# Tuning a minibinder against a ribonucleotide reductase-activating protein

The target was the anaerobic ribonucleoside-triphosphate reductase-activating protein from Actinomadura, possibly just one domain of it. The site spanned a helix, neighboring strands and loops, mixing nonpolar patches with charged side chains.

Target sequence: MTDEREKYGVSGERPRPGRNPPRGGTRPVRPPRPLRVHAFEPYSRANGPGTRAVVWLQGCTLACPGCFAPETHAGGGLEVTVDEMFAHIAVLGGRIEGVTITGGEPLQQFRPLLRLLGRIREETSLSALVLTGFGWDEIVRMPGAAALRERVDVLVAGRYERDLRLRRGLRGSSNKTVHLFTDRYTTSDLV

Starting binder, 63 residues: MISLKDFEKMLKSLGIELDEEDLKYVLRYYNSLRYGFGENSDKSEFDEIFREFLKIFIKFRKR

A model of the two together, with the target as the first chain:
Amino acid sequence: MTDEREKYGVSGERPRPGRNPPRGGTRPVRPPRPLRVHAFEPYSRANGPGTRAVVWLQGCTLACPGCFAPETHAGGGLEVTVDEMFAHIAVLGGRIEGVTITGGEPLQQFRPLLRLLGRIREETSLSALVLTGFGWDEIVRMPGAAALRERVDVLVAGRYERDLRLRRGLRGSSNKTVHLFTDRYTTSDLV
Amino acid sequence: MISLKDFEKMLKSLGIELDEEDLKYVLRYYNSLRYGFGENSDKSEFDEIFREFLKIFIKFRKR
């Protein structure tokens, strides 16, 4: 199986001695998995510190009663490659402080999410905030939890619970926990 | 807030036609950008950012 990224993944491709096509049976090249996106909000002051771009991902199977964004729960949404989403973020670079990933459930699109976060971390100075319905105790047991932690400045974890709703702040409801993975922000920055 | 129909007309005047799904997505972007700029009043910067968004969006959907 050949990935399209092998054509563009490093500066210059180098031939390998003796072998280059897939071994065994031939399969079509698969493009990297895209994001399923509900909306891209370029200039928000309501979704974390400063002015931020917000990626509202589409799809959530957690079914939290009274969720603040039920329109993001259904499948569907627009297919947006990681490269396209990054391009939209990058052109806003000097105008925004960071990116917030939310919507439906970002961790249910884990592979393209990690690829996007990786590019943001490696190619920009923008901070990354992720809001997830999974609790922290669930997240630490996931394969790839370390990769997520390495790519995110702030993680807000836990199911939204309407009866515990906070009227202001990124946290959303009092049962959610805030995790600061870098020294970019303090808890007072997130109110 | 601009209606979907009026937004479609605006894009057509710029030579841009989108299917309904793309149109709705682009409209959400436009409305979000408008609200973010509501306090700034910088029309030319708004237009520049929106044009750049369209350029990237269309580039990645080119056939």
């Amino acid at each position: 199986m050949t990935d399209e990224r092998e054509k563009y993944g490093v500066s210059g491709e180098r031939p390998r001695p003796g072998r280059n096509p897939p071994r065994g049976g031939t399969r079509p090249v698969r493009p990297p998995r895209p994001l399923r996106v509900h909306a891209f909000e370029p200039y928000s002051r309501a979704n974390g510190p400063g002015t931020r771009a917000v990626v509202w991902l589409q799809g959530c199977t957690l079914a939290c009663p009274g969720c603040f964004a039920p329109e993001t729960h259904a499948g569907g949404g627009l297919e947006v490659t990681v490269d396209e989403m990054f391009a939209h973020i990058a052109v806003l670079g000097g105008r925004i402080e960071g990116v917030t990933i939310t919507g439906g459930e970002p961790l249910q699109q884990f592979r393209p999410l990690l690829r996007l976060l990786g590019r943001i971390r490696e190619e920009t100075s923008l901070s990354a905030l992720v809001l997830t319905g999974f609790g922290w105790d669930e997240i630490v047991r996931m394969p790839g939890a370390a990769a997520l932690r390495e790519r995110v400045d702030v993680l807000v974890a836990g199911r939204y619970e309407r009866d515990l709703r906070l009227r202001r702040g990124l946290r959303g409801s009092s049962n959610k926990t805030v995790h600061l993975f870098t020294d970019r922000y303090t808890t007072s920055d997130l109110v | 807030m601009i209606s979907l129909k009026d937004f479609e007309k605006m894009l057509k005047s710029l030579g841009i036609e989108l299917d309904e799904e793309d149109l709705k997505y682009v409209l959400r972007y436009y409305n979000s950008l408008r609200y973010g700029f509501g306090e700034n009043s910088d029309k030319s910067e708004f237009d520049e950012i929106f044009r750049e968004f369209l350029k990237i969006f269309i580039k990645f959907r080119k056939r």

The binder's second helix lay along target residues Val37 to Arg45, while its third faced Leu78 to Arg95. All structures and binding changes were computed, not measured. Each trial was built on and compared with the best design so far, called the reference. Replaced residues are always the binder's, and the partners they touched are the target's.

## Trial 1

E21I, Y25A and I56V came first. Glu21 had touched target Leu78; Tyr25 had covered Val37, His38, Ala39 and Leu78; and Ile56 had met Ala87, His88 and Val91. Predicted affinity fell far below the starting design's, and no reliable complex emerged. Removing the broadly packed ring was a plausible cause, though the replacements were not separated.

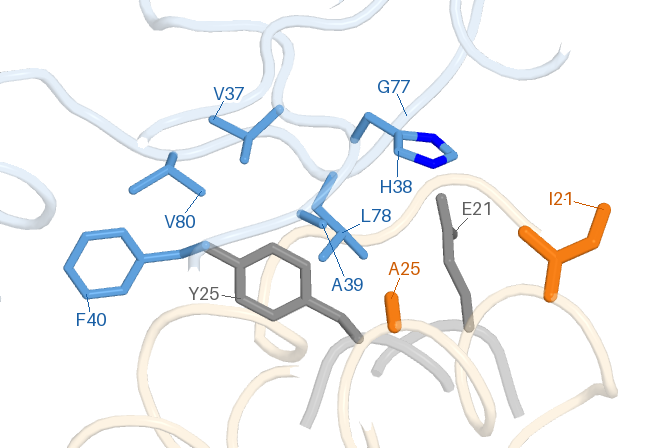
Y25A and E21I near target Val37, His38, Ala39 and Leu78, with old side chains gray, new ones orange and target residues blue. These views use one predicted model apiece and draw its polar contacts as dashes; only those that persist from model to model count as bonds in the text.

## Trial 2

Y25F removed the hydroxyl from that same ring, and F53Y added one to the ring against target His88. The variant was predicted to bind much like the reference. Both rings kept their partners, suggesting that aromatic packing mattered more than either hydroxyl.

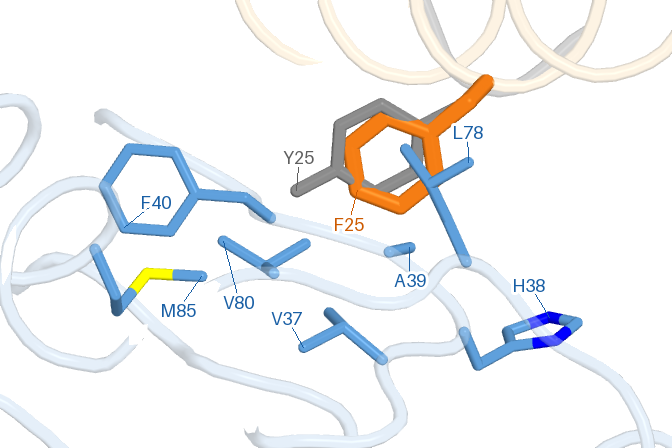
Y25F beside target Val37, His38, Ala39 and Leu78.

## Trial 3

G36V replaced a glycine whose backbone hydrogen-bonded to target Arg45, and F60W enlarged a ring resting on Asp83 and Glu84. Predicted binding dropped sharply. The binder shifted pose: Val36 met Pro42, Tyr43 and Arg95, while Trp60 met Leu78, Val80 and His88 and hydrogen-bonded to Glu84. The added bulk may not have fitted the original arrangement.

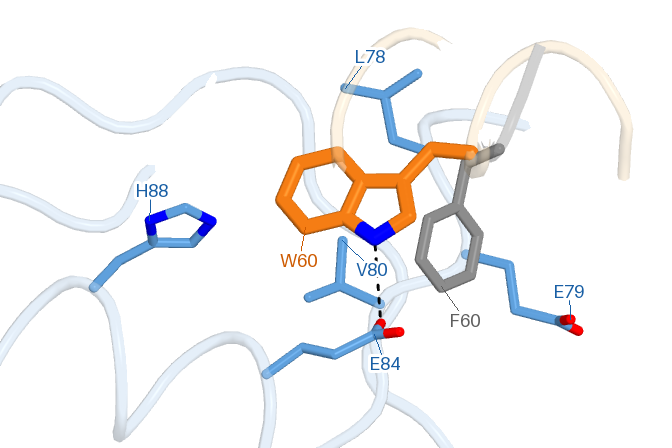
F60W near target Leu78, Val80, Glu84 and His88, with the old binder laid onto the new pose.

## Trial 4

L33R, I49L and F60Y altered residues packed against target Pro42, Arg95 and the Asp83–Glu84 pair, respectively. Together they greatly weakened the modelled association, leaving no dependable pose. A charge against proline's nonpolar ring may have been costly, but any of the three could have contributed.

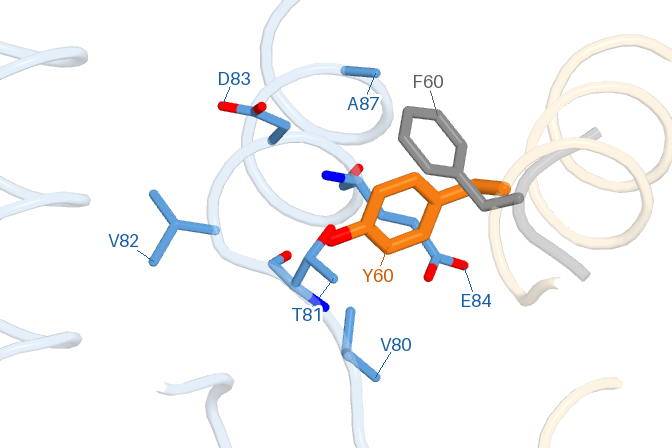
F60Y near target Asp83, Glu84 and Ala87, overlaid on the reference pose.

## Trial 5

Next came F37L, E52K and K55R. Phe37 had rested on target Tyr43, Glu52 had grazed Val91, and Lys55 had no lasting partner. Predicted binding was enhanced, and this variant became the reference. Leu37 still packed on Tyr43, so a ring seemed unnecessary there, while Lys52 and Arg55 held no persistent contacts. The contacts did not explain the gain.

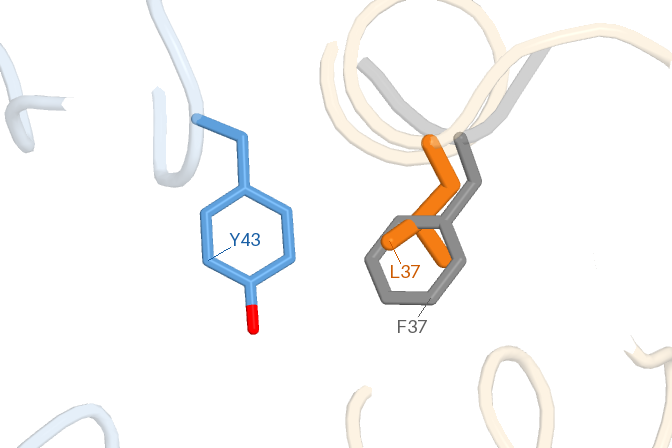
F37L beside target Tyr43.

## Trial 6

Y29F trimmed a ring lying on target Phe40 and Pro42, and D47R reversed a charge with no regular partner. Expected binding hardly changed. Phe29 kept both contacts, Arg47 made none, and binder Arg28 gained packing on His38. This nonpolar patch apparently had little use for the hydroxyl.

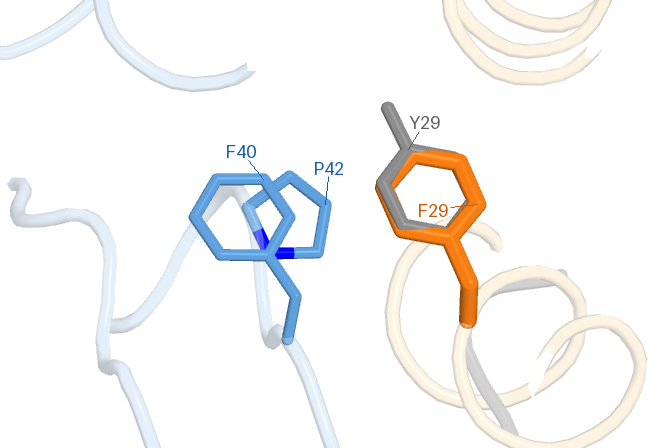
Y29F beside target Phe40 and Pro42.

## Trial 7

L37K put a charge where leucine had met target Tyr43, and I49Y put a ring where isoleucine had met Arg95. Predicted affinity stood far below the reference's, with no trustworthy placement of the binder. Lysine may have packed poorly, or tyrosine may have crowded its neighbors.

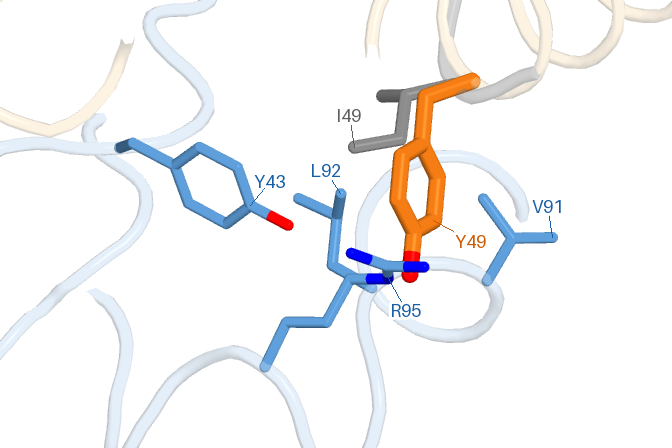
I49Y near target Tyr43, Val91, Leu92 and Arg95, overlaid on the reference pose.

## Trial 8

This trial combined S32G, G36P and I58V. Ser32 had touched target Glu41, Gly36 had bonded to Arg45, and Ile58 had no stable contact. The variant was predicted to bind more loosely. Gly32 only brushed Pro42 and Tyr43, and Pro36 packed on Tyr43 without the Arg45 bond. Binder Lys52 gained Val91, but Arg61 lost its bond to the Glu79 backbone and other packing slipped. Proline's rigid ring may have distorted the end of the helix.

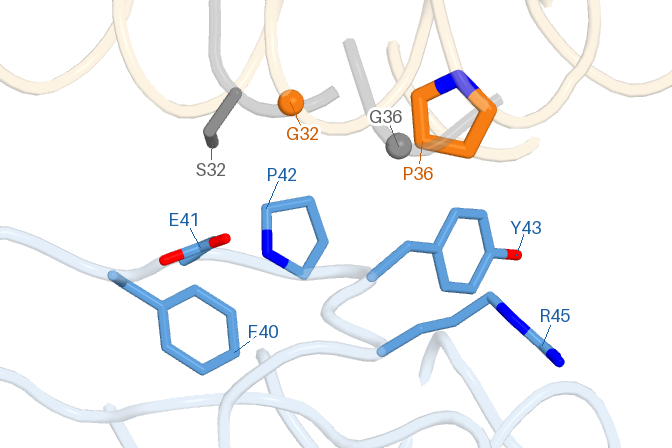
S32G and G36P near target Glu41, Pro42, Tyr43 and Arg45.

## Trial 9

L14M changed a first-helix residue without a steady partner, and F57H changed a ring packed on target Leu78. The modelled association was essentially unaltered. Met14 stayed out of the interface, and His57 lightly touched Leu78, Glu84 and His88. Firm packing here seemed dispensable.

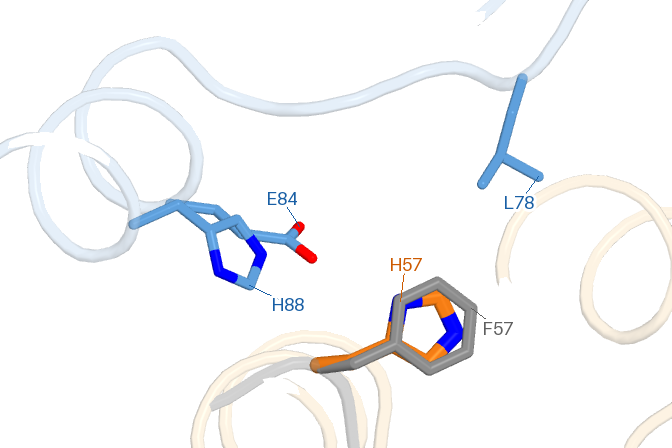
F57H near target Leu78, Glu84 and His88.

## Trial 10

Y29E and R61E introduced two acids. Tyr29 had covered target Phe40 and Pro42, while Arg61 had packed on Leu78, hydrogen-bonded to the Glu79 backbone and formed a salt bridge with Glu84. Predicted binding was severely diminished, and no credible complex formed. Both changes looked unfavorable: one set a charge against a nonpolar patch, and the other turned attraction into likely repulsion.

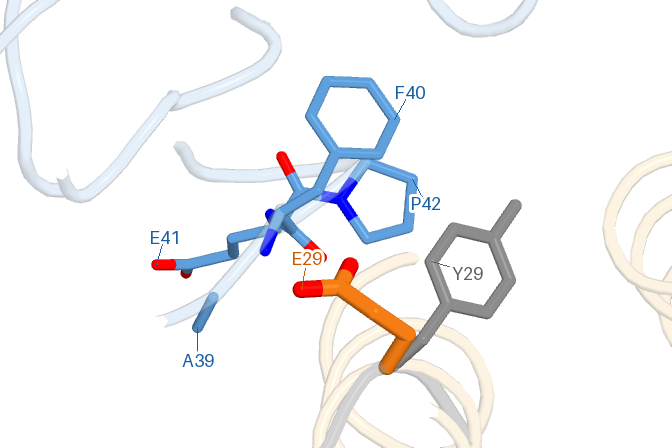
Y29E near target Phe40 and Pro42, overlaid on the reference pose.

## Trial 11

L33I, G36R and E48R changed residues that had packed on target Pro42, hydrogen-bonded to Arg45 and formed a salt bridge with Arg95, respectively. The result was a large predicted loss of binding, with the pose left uncertain. Each new arginine would probably have faced a target arginine, inviting repulsion.

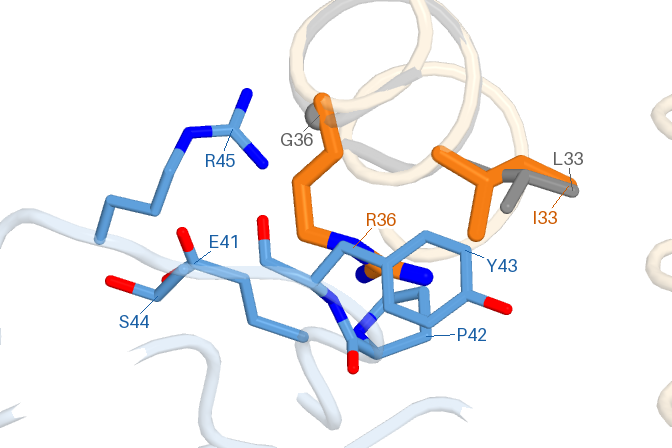
G36R and L33I near target Pro42, Tyr43 and Arg45, overlaid on the reference pose.

## Trial 12

R28G removed a side chain from a residue that had bonded to the target's His38 backbone and touched Ala39, while F53H changed the ring against His88. Predicted affinity fell below the reference's. His53 kept its packing and added a hydrogen bond to His88, but Gly28 held no contact and binder Tyr25 lost His38. Those losses, or glycine's tendency to loosen helices, may have outweighed the new bond.

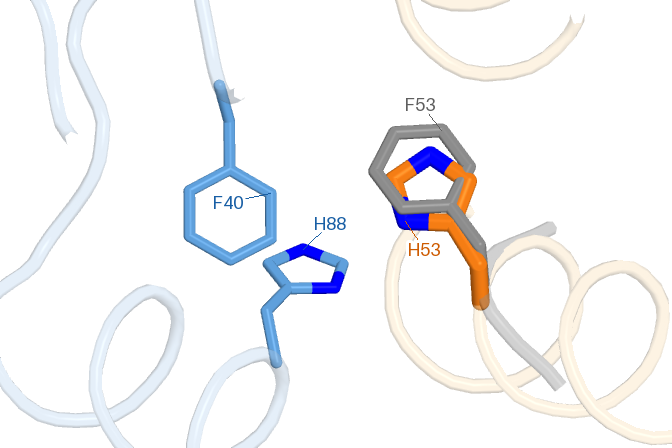
F53H near target Phe40 and His88.

## Trial 13

D22M, Y25L and E45N followed. Asp22 had grazed target Leu78, Tyr25 had spanned Val37 to Ala39 and Leu78, and Glu45 had paired with Arg95. The variant was predicted to bind far more loosely and had no convincing pose. Losing the flat ring, the salt bridge or both could account for this.

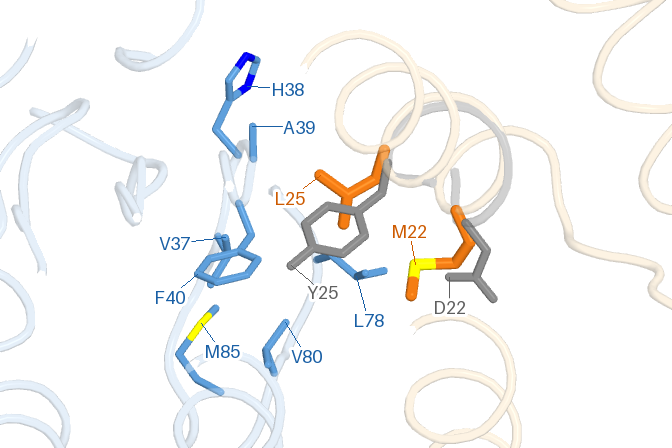
Y25L and D22M near target Val37, His38, Ala39 and Leu78, overlaid on the reference pose.

## Trial 14

E21A shortened a residue that by now had no steady partner, and Y29F again changed the ring on target Phe40 and Pro42. The pair strengthened the predicted association and was carried into the new reference. Ala21 brushed Leu78, and Phe29 kept its partners. Binder Tyr25 traded His38 and Ala39 for Phe40 and His88, hydrogen-bonding to the latter, while Arg28 lost its His38 bond. Since Y29F had appeared in a neutral trial, E21A may have helped, but it was never tested alone.

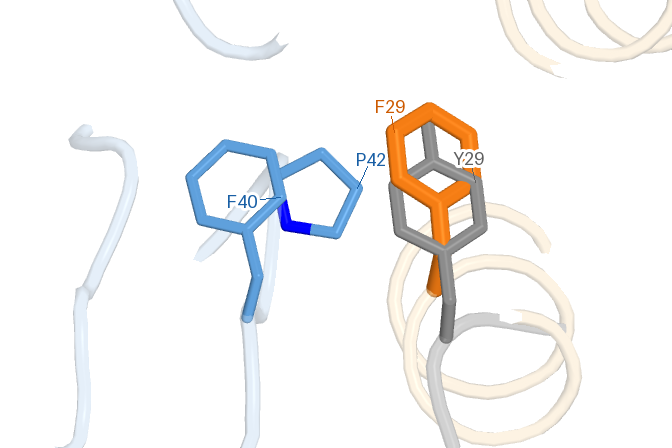
Y29F against target Phe40 and Pro42.

## Trial 15

D22S altered a light contact with target Leu78, and Y25F removed the hydroxyl now bonded to His88. Predicted binding was unaffected. Ser22 still grazed Leu78, and Phe25 left His88 and regained His38 and Ala39. Binder Arg28 lost a salt bridge with Glu41, while Ile56 gained Ala87 and His88. The exchanges apparently balanced, so the Tyr25 hydrogen bond seemed optional.

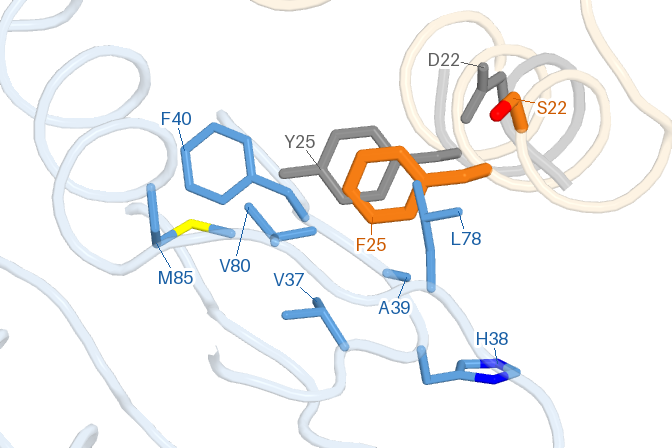
Y25F and D22S near target Val37, His38, Ala39, Phe40 and Leu78.

## Trial 16

F29M, F57L and F60L removed three rings, which had lain on target Phe40 and Pro42, on His88, and on Asp83, Glu84 and Ala87, respectively. A large loss of binding was predicted. Met29 kept its partners, but Leu57 only skimmed Glu84 and His88, and Leu60 retained just Glu84. Binder Tyr25 also lost His88. Reduced packing along the target helix probably outweighed scattered gains elsewhere.

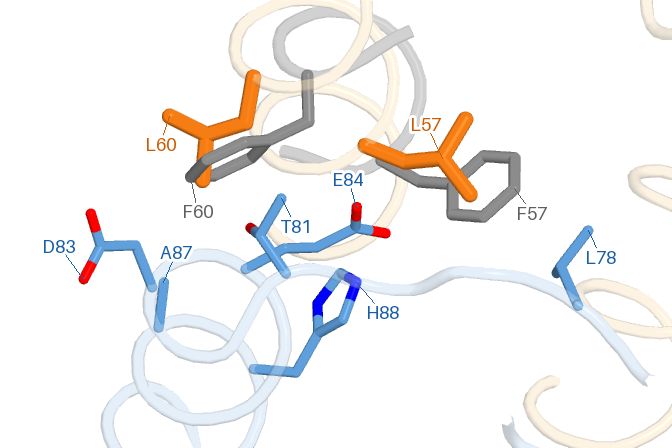
F60L and F57L near target Asp83, Glu84, Ala87 and His88.

## Trial 17

G36A added a methyl to the residue bonded to target Arg45, while G38A and K43L changed positions without lasting contacts. Predicted affinity stood below the reference's. Ala36 packed on Tyr43 but lacked the Arg45 bond, and binder Tyr25 slid from Phe40 and His88 back to His38 and Ala39. Even a small side chain may have disturbed the backbone's approach to Arg45.

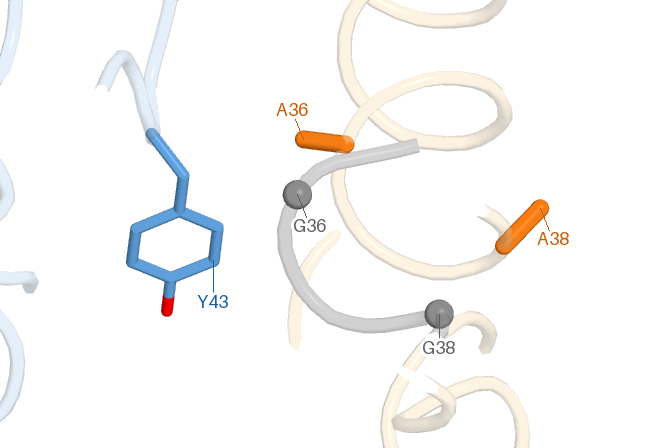
G36A and G38A near target Tyr43.

## Trial 18

D22S, S32G and G38A were combined. Asp22 had brushed target Leu78, Ser32 had packed on Glu41 and Pro42, and Gly38 had no steady partner. The variant was predicted to bind about as well as the reference. Ser22 still brushed Leu78, and Gly32 grazed Pro42 and Tyr43. Binder Tyr25 and Phe29 gained packing, while Phe53 and Phe57 lost some. Tolerance of S32G and G38A here cast more suspicion on position 36 in trials 8 and 17.

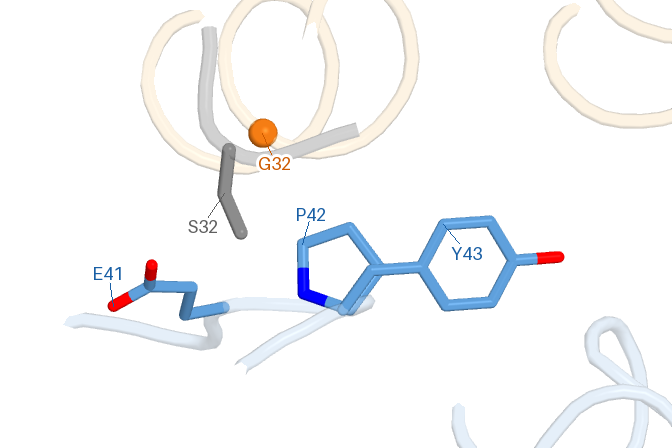
S32G near target Glu41, Pro42 and Tyr43.

## What this target wants from a binder

The best design came from trial 14. It carried E21A, Y29F, F37L, E52K and K55R, and had a confidently modelled interface and better predicted binding than the start.

Final sequence: MISLKDFEKMLKSLGIELDEADLKYVLRFYNSLRYGLGENSDKSEFDEIFRKFLRIFIKFRKR

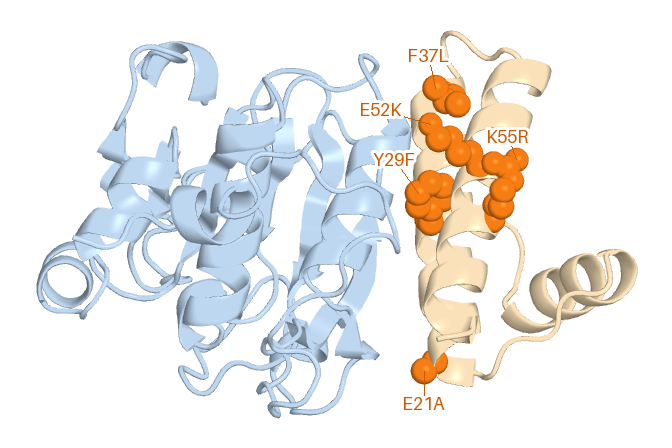
The final complex, with the target pale blue, the binder pale orange and side chains differing from the start as orange spheres.

The predictions favored an aromatic core: tyrosine or phenylalanine at binder position 25 against target Val37 and Leu78, and at 29 against Phe40 and Pro42, a ring at 53 against His88, and phenylalanine at 60 over Asp83 to Ala87. Binder Leu33 and Leu37 supplied nonpolar packing on target Pro42 and Tyr43, as Ile49 did on Arg95.

Around that core, they favored complementary charges: binder Arg28 and Arg61 toward target Glu41 and Glu84, and binder Glu45 and Glu48 toward Arg95. Glycine was preferred at 36, where every variant with a side chain fared worse.

Most of these preferences were inferred from grouped replacements. With that caution, the predictions argued against stripping out core rings, placing charges on nonpolar patches, reversing salt-bridge partners or adding bulk at position 36.